Replacements in a minibinder against a WXG100 family protein

The target was a WXG100 family type VII secretion target from Mycobacteriaceae.

Target sequence: MTLIMDPDQVTGVTNEIDNHRQEIFNLMSKYKSSNLASDAFWKGKSQAQNVQTATDITMKQAKIDSVAQSIVHQLRNTVTSWQNEDAQHAAQQAGIAG

Starting minibinder sequence: LVEELIELVETPKNEEKRREVIREVAKSPEEQEEALDRLFDVAENAKNPLVVATALSAIVVLLRIILN

Computed backbone of the complex, before any changes:
């Protein structure tokens, strides 16, 4: 573990990542549609270049969505582990099985 | 310019400066594409979840400016 953050900070960052993931998915879809609809916007782009750009954008959407979901899952599991360890540690010091 | 943005994402202290650099990157389609590639790379590979969140936030801000 190379990060020093308390569980509340990690939970907050995790929620930010999940929120940004969802918003990025929506914004990238709009970016793709805008690129396909207005090849004149970029001047000199052919329809083939617009299709290639849209394919690249779709692949990036899928990749970042998958990576962000994996990170969110790992961080939530880490917080749960820390909370279980803290409860177990406190119970041991107090002589209470938890 | 894109290098400056990546440095600001990897050391996430100065949100206002980061937003300013994003606005400048958004003025150039070539820099926009480079920045998006670099920010996705950071988000996919960073060990620090704060850096991941910051990179994703930068992507959101950049896309909002581009689409606006």
């Amino acid at each position: 573990m190379t990060l020093i953050m308390d569980p509340d900070q990690v939970t907050g960052v995790t929620n930010e990542i999940d929120n940004h993931r969802q918003e990025i998915f929506n914004l990238m879809s709009k970016y793709k549609s805008s690129n396909l609809a207005s090849d004149a916007f970029w001047k000199g782009k052919s329809q083939a270049q617009n299709v290639q750009t849209a394919t690249d954008i779709t692949m990036k959407q899928a990749k970042i969505d998958s990576v962000a979901q994996s990170i969110v899952h790992q961080l939530r599991n880490t917080v749960t582990s820390w909370q279980n360890e803290d409860a177990q540690h406190a119970a041991q010091q107090a002589g209470i099985a938890g | 310019l894109v290098e400056e943005l990546i440095e600001l994402v990897e050391t996430p202290k100065n949100e206002e400066k980061r937003r300013e650099v994003i606005r400048e990157v958004a003025k150039s389609p070539e820099e926009q594409e480079e920045a998006l590639d670099r920010l996705f790379d950071v988000a996919e590979n960073a060990k620090n979840p704060l850096v991941v969140a910051t990179a994703l936030s930068a992507i959101v801000v950049l896309l909002r400016i581009i689409l606006n």

All structures and binding outcomes below were predicted by computer, and none was measured.

Design 1. Glu33Ala, Phe40Lys and Lys47Arg, made together in the starting binder, decreased predicted affinity. In binder helix 3, Phe40 had rested against target Ile24, Met28, Lys60 and Ile64, whereas Lys40 reached only target Lys63 and Ile64. Ala33 gave up a salt bridge to target Lys45, and loop position 47 made no lasting contact with either side chain. The lost ion pair and a charge placed beside hydrophobic surface were both plausible costs. The starting binder remained the current lead.

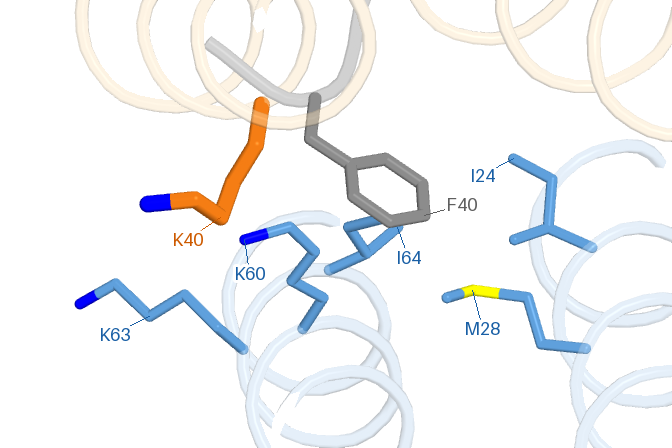
Phe40Lys near target Ile24, Met28, Lys60, Lys63 and Ile64, with the old side chain in gray, the new one in orange and target residues in blue. Each close-up shows one of several predicted models, with close polar atoms joined by dashes; the discussion ignores those that don't recur across predictions.

Design 2. Leu56Met, Ile59Leu and Leu67Phe, all in binder helix 4, were disfavored by the calculation and set aside. Met56 kept target Ile17, His20 and Ile24 but exchanged Ile64 for Arg21 and Ala68. Leu59 still touched target Ile24, and Phe67 traded target Lys30 for Phe41. Binder Leu36 and Leu63 lost target Tyr31, suggesting that the new shapes disturbed neighboring packing even though they remained hydrophobic.

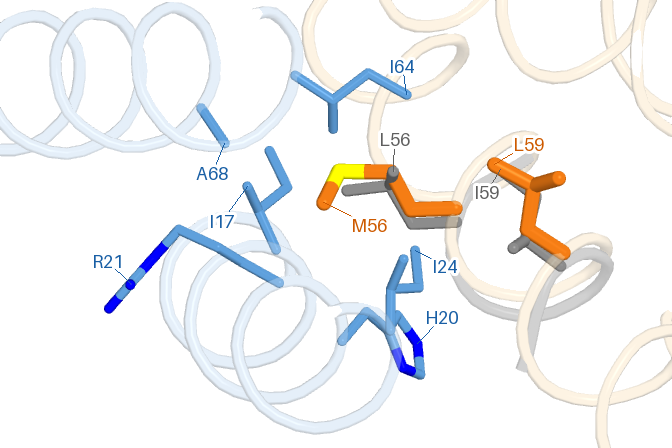
Leu56Met and Ile59Leu with target Ile17, His20, Arg21, Ile24, Ile64 and Ala68.

Design 3. Gln32Tyr was predicted to be harmless but no improvement, and the current lead stood. The helix 3 glutamine had made no persistent contact, while the tyrosine lay against target Tyr31. Aromatic rings often associate favorably, but this added contact brought no evident benefit.

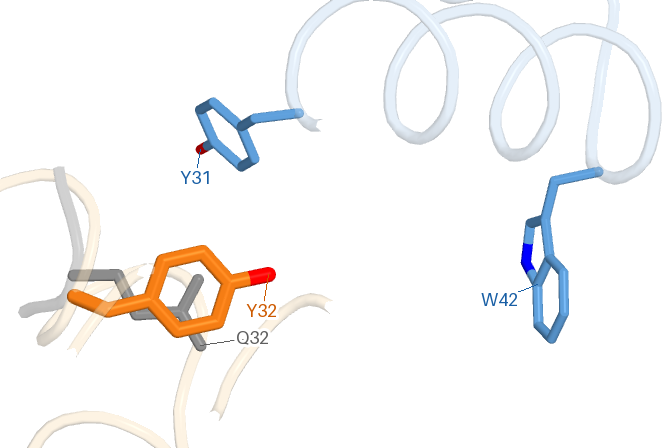
Gln32Tyr beside target Tyr31 and Trp42.

Design 4. With Ala53Leu, Ser57Lys and Val60Thr, predicted affinity increased. Along helix 4, Ala53 had touched only target Ile17, and the longer leucine also reached Val13 and Glu16. Lys57 stayed against target His20 and added a salt bridge to Glu16. Thr60 surrendered the valine's contacts with target Ile24 and Leu27, but its hydroxyl formed a hydrogen bond to His20. Each replacement suited its surroundings, although their contributions could not be separated. This design became the current lead.

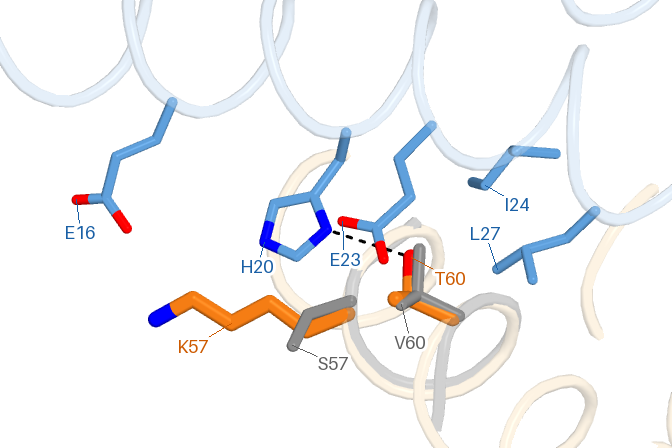
Val60Thr and Ser57Lys with target Glu16, His20, Glu23, Ile24 and Leu27.

Design 5. Leu36Ile, Leu50Phe and Leu63Arg gave what was expected to be a much weaker binder than the current lead, and were dropped. Ile36 in helix 3 lost target Tyr31, and Phe50 in helix 4 lost target Met5. Arg63 retained the leucine's partners, target Leu27, Met28 and Tyr31, but brought a positive charge close to target Lys60. Repulsion there probably compounded the lost hydrophobic contacts.

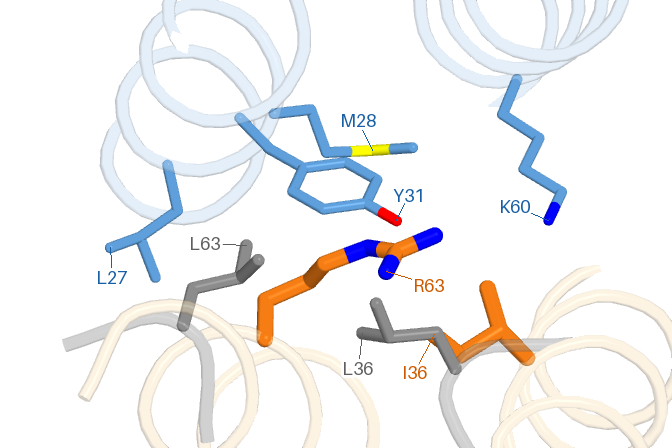
Leu63Arg and Leu36Ile with target Leu27, Met28, Tyr31 and Lys60.

Design 6. Arg64Lys left predicted affinity essentially unchanged and was not adopted. Like the arginine, the lysine formed a salt bridge from helix 4 to target Glu23 and lay against Leu27. Either long, positively charged side chain apparently served.

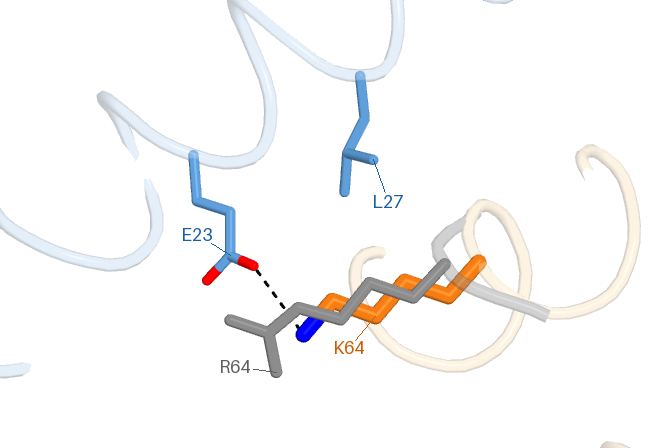
Arg64Lys beside target Glu23 and Leu27.

Design 7. The calculation disfavored Leu53Ile, Lys57Glu and Thr60Val, so the current lead was kept. Ile53 held target Val13 and Ile17 but no longer reached Glu16. Glu57 reversed the charge and broke the salt bridge to that same glutamate, while Val60 regained target Ile24 but could not hydrogen-bond to His20. The result was consistent with a preference for complementary polar groups along this stretch of helix 4.

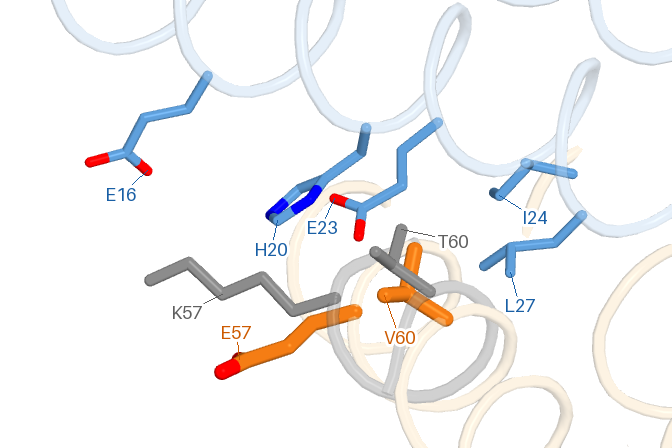
Thr60Val and Lys57Glu with target Glu16, His20, Glu23, Ile24 and Leu27.

Design 8. Asn48Ser, Leu56His and Leu67Tyr were predicted to be very harmful and went no further. Loop position 48 had no stable partner before or after. Leu56 had sat among target Ile17, Ile24 and Ile64, and the histidine lost Ile64 while gaining His20 and Ala68. Tyr67 exchanged target Leu27 for Tyr31. A polar ring among the isoleucines was a likely liability, though it was not tested alone.

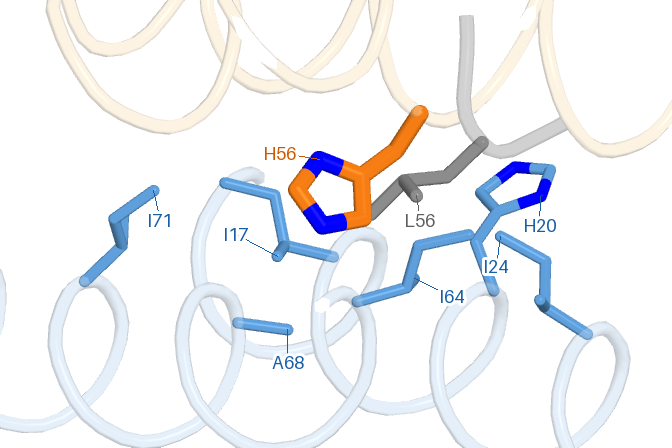
Leu56His among target Ile17, His20, Ile24, Ile64, Ala68 and Ile71.

Design 9. Predicted affinity fell with Leu53Lys, Leu63Phe and Arg64Lys, and the current lead was unchanged. Lys53 lost target Val13 and formed a salt bridge to Glu16, while binder Lys57 lost its own bridge to that residue and binder Thr60 lost its hydrogen bond to target His20. Phe63 and Lys64 kept their predecessors' partners. Since Arg64Lys alone had been neutral, the cost probably arose at position 53 or 63, perhaps because the new lysine merely displaced an existing ion pair.

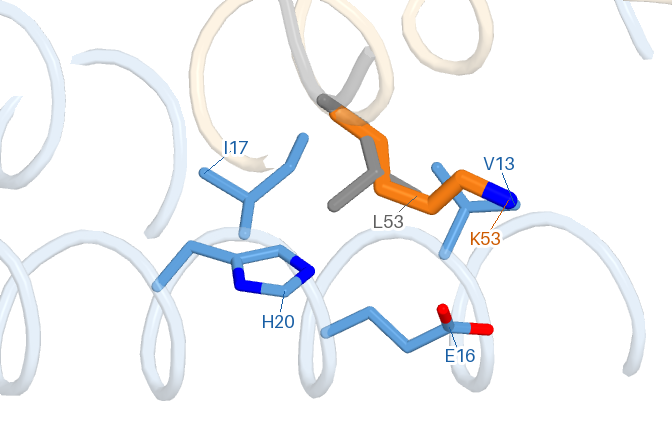
Leu53Lys with target Val13, Glu16, Ile17 and His20.

Design 10. Glu44Leu, Leu53Val and Leu56Gly were strongly disfavored by the calculation and discarded. The binder could not be placed reliably on the target, so its new contacts were unknown. The replacements removed the helix 3 carboxylate that had paired with target Lys63, shortened the side chain covering target Val13 and Ile17, and deleted the one among the target's isoleucines. Glycine also tends to destabilize helices.

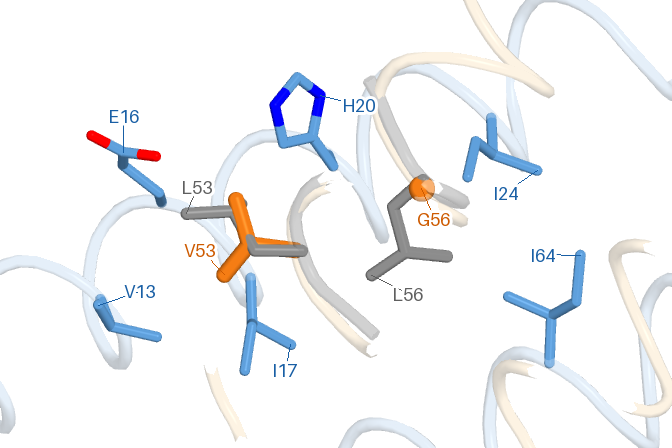
Leu53Val and Leu56Gly with target Val13, Glu16, Ile17, His20, Ile24 and Ile64.

Design 11. Leu67Asn made no appreciable difference to predicted affinity, and the current lead stayed. Near the end of helix 4, the leucine had leaned on target Leu27 and Lys30. The asparagine hydrogen-bonded to the backbone of target Leu27 and touched Lys30 and Tyr31, apparently an even exchange of hydrophobic for polar contact.

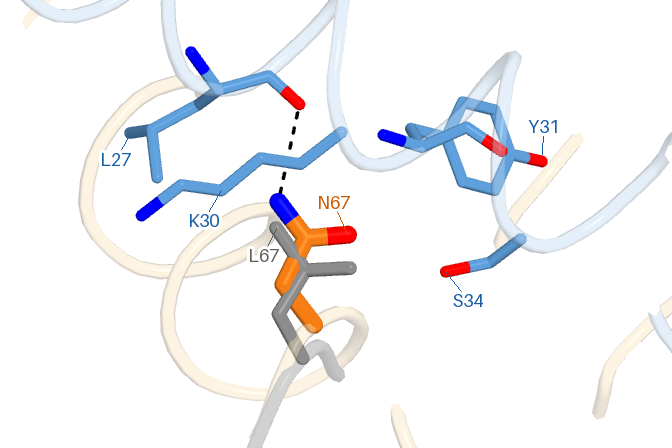
Leu67Asn with target Leu27, Lys30, Tyr31 and Ser34.

Design 12. Leu50Phe, Leu56Ile and Lys57Trp sharply decreased predicted affinity and were not retained. Phe50 shifted from target Met5 to Val13, and Ile56 exchanged target Ile17 for His20. Trp57 only grazed target His20 and could not replace the salt bridge to Glu16, while binder Thr60 lost its hold on His20 altogether. The bulky indole may have disrupted this polar patch, but the other replacements could have shared the cost.

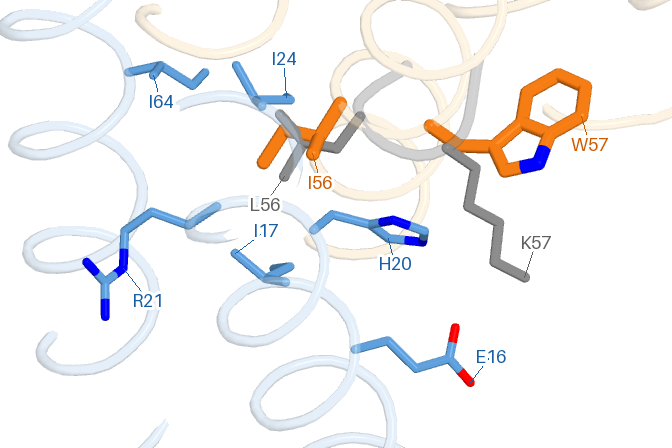
Leu56Ile and Lys57Trp with target Glu16, Ile17, His20, Arg21, Ile24 and Ile64.

Design 13. A far weaker binder was expected from Asn48Val, Val52Trp and Lys57Leu, which left the current lead in place. The model gave no dependable arrangement of the complex. Val52 in helix 4 had fitted against target Ile71, where tryptophan may have been too large, and Leu57 lacked the charge to pair with target Glu16. Loop residue Asn48 had had no regular contact to lose.

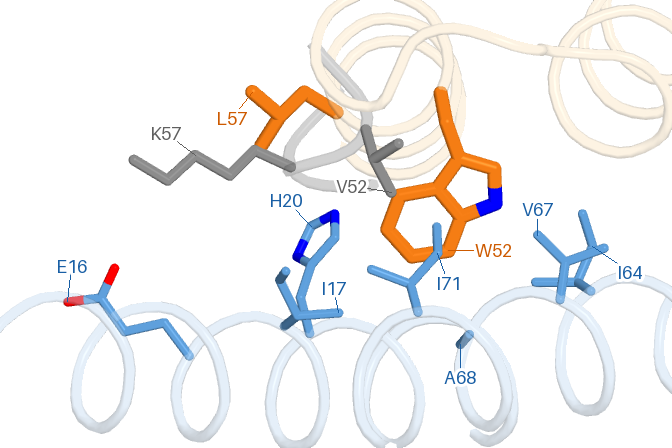
Val52Trp and Lys57Leu with target Glu16, Ile17, His20, Ile64, Val67, Ala68 and Ile71.

Design 14. Glu31Ser was neutral in the calculation and was not carried forward. Neither side chain at this helix 3 position engaged the target. The salt bridge from binder Glu44 to target Lys63 disappeared without an evident penalty, suggesting that this pair was not essential.

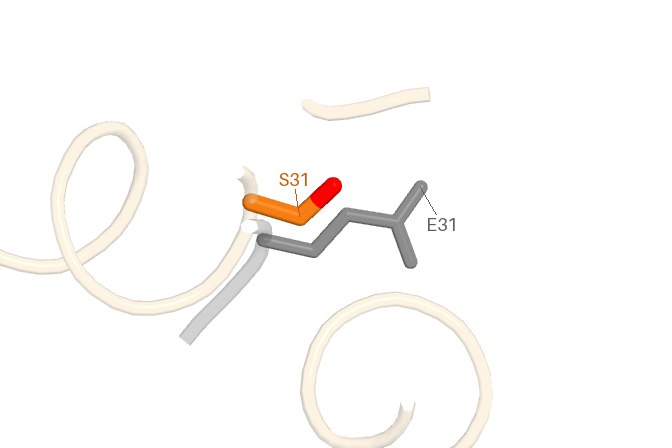
Glu31Ser, with no target residue close enough to be drawn.

Design 15. Glu10Met, Phe40Ser and Leu67Asn were together predicted to be helpful, and the design became the current lead. Position 10, in helix 1, was out of contact in both forms. Ser40 gave up the phenylalanine's contacts with target Met28 and Lys60 and touched Ile64, which binder Leu56 released. Asn67 again hydrogen-bonded to the backbone of target Leu27. Because Leu67Asn alone had been neutral, the gain presumably involved the other replacements, but the contacts did not explain it. The aromatic ring at position 40 was evidently dispensable in this setting.

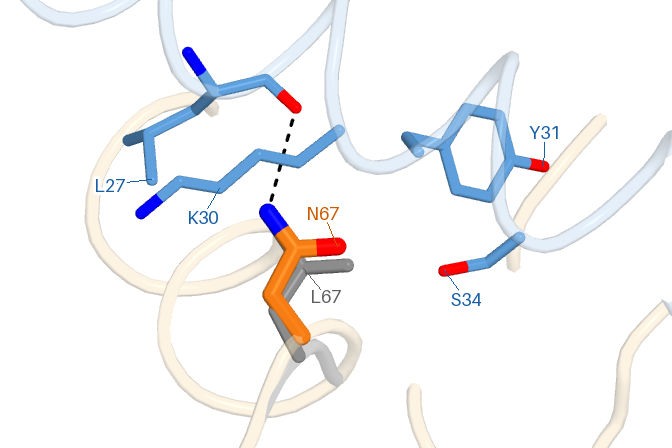
Leu67Asn near target Leu27, Lys30, Tyr31 and Ser34.

Design 16. Leu1Ser was favored by the calculation, and this design took over as the current lead. Neither leucine nor serine at the binder's amino terminus made a sustained contact with the target, so the interface offered no explanation.

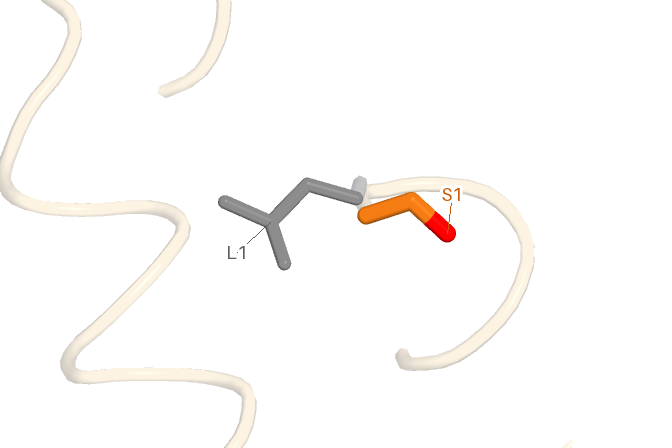
Leu1Ser, with no target residue near enough to be shown.

Design 17. Asp37Ala, Asn48Thr and Ile59Gln were predicted to be harmful and were set aside. Ala37 lost the salt bridge from helix 3 to target Lys60, and Thr48 lost a faint contact with target Met1. Gln59 still met target Ile24, but offered a polar amide to a hydrocarbon side chain. Binder Ser40 also left target Ile64, and binder Asp41 lost its bridge to target Lys63. Weaker charge pairing and poorer hydrophobic matching may both have contributed.

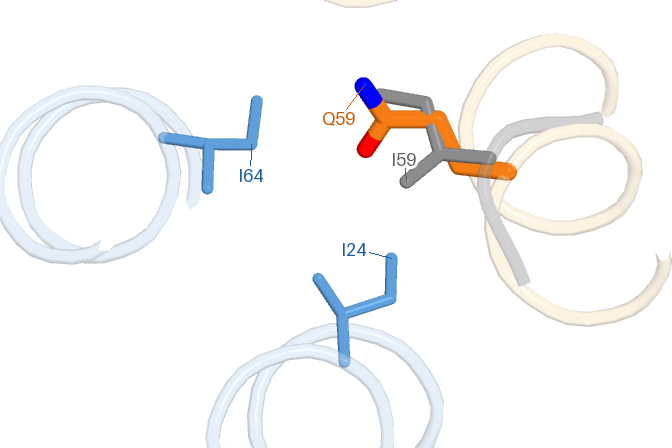
Ile59Gln beside target Ile24 and Ile64.

Design 18. Asp37Tyr, Leu56Asn and Asn67Trp lowered predicted affinity greatly and were not kept. No trustworthy bound structure emerged. The replacements removed the charge that had paired with target Lys60, substituted a polar group for the leucine against target Ile17 and Ile24, and put a large ring where an amide had bonded to the backbone of target Leu27. Any of these could have contributed.

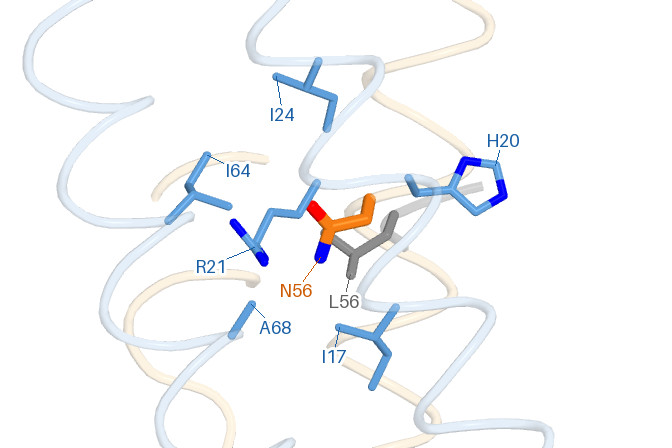
Leu56Asn with target Ile17, His20, Arg21, Ile24, Ile64 and Ala68.

Design 16 was the best overall. It carried Leu1Ser, Glu10Met, Phe40Ser, Ala53Leu, Ser57Lys, Val60Thr and Leu67Asn, had a confidently modelled interface, and was expected to be a much stronger binder than the starting design.

Final minibinder sequence: SVEELIELVMTPKNEEKRREVIREVAKSPEEQEEALDRLSDVAENAKNPLVVLTALKAITVLLRIINN

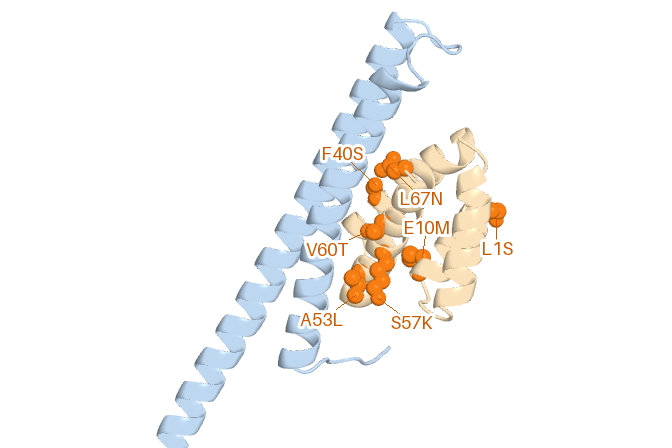
The whole final complex, with the target in pale blue, the binder in pale orange and side chains that differ from the start as orange spheres.

Against this target, the predictions favored a row of aliphatic side chains on binder helix 4: Val52 against target Ile17 and Ile71, Leu53 against Val13 and Ile17, Leu56 against Ile17 and Ile24, Ile59 against Ile24, and Leu63 against Leu27 and Met28. Binder Pro49 and Leu50 met target Met5 at one end, and binder Leu36 and Ile66 met target Tyr31 at the other. Every design that replaced Leu56 was disfavored, although each also carried other replacements.

Beside this row, the predictions favored complementary polar groups: lysine at binder position 57 for target Glu16, threonine at 60 for target His20, and arginine or lysine at 64 for target Glu23. Acidic residues at 37, 41 and 44 in helix 3 faced target Lys60 and Lys63. Position 40 accepted a small serine, and position 67 accepted leucine or asparagine.

The calculation disfavored designs that put polar or charged groups at binder positions 56, 59 or 63, removed the charge at 37 or the positive charge at 57, or introduced aromatic rings at 50, 52, 57, 63 or 67. These cautions came from combined replacements, so they applied more firmly to the pattern than to any single residue.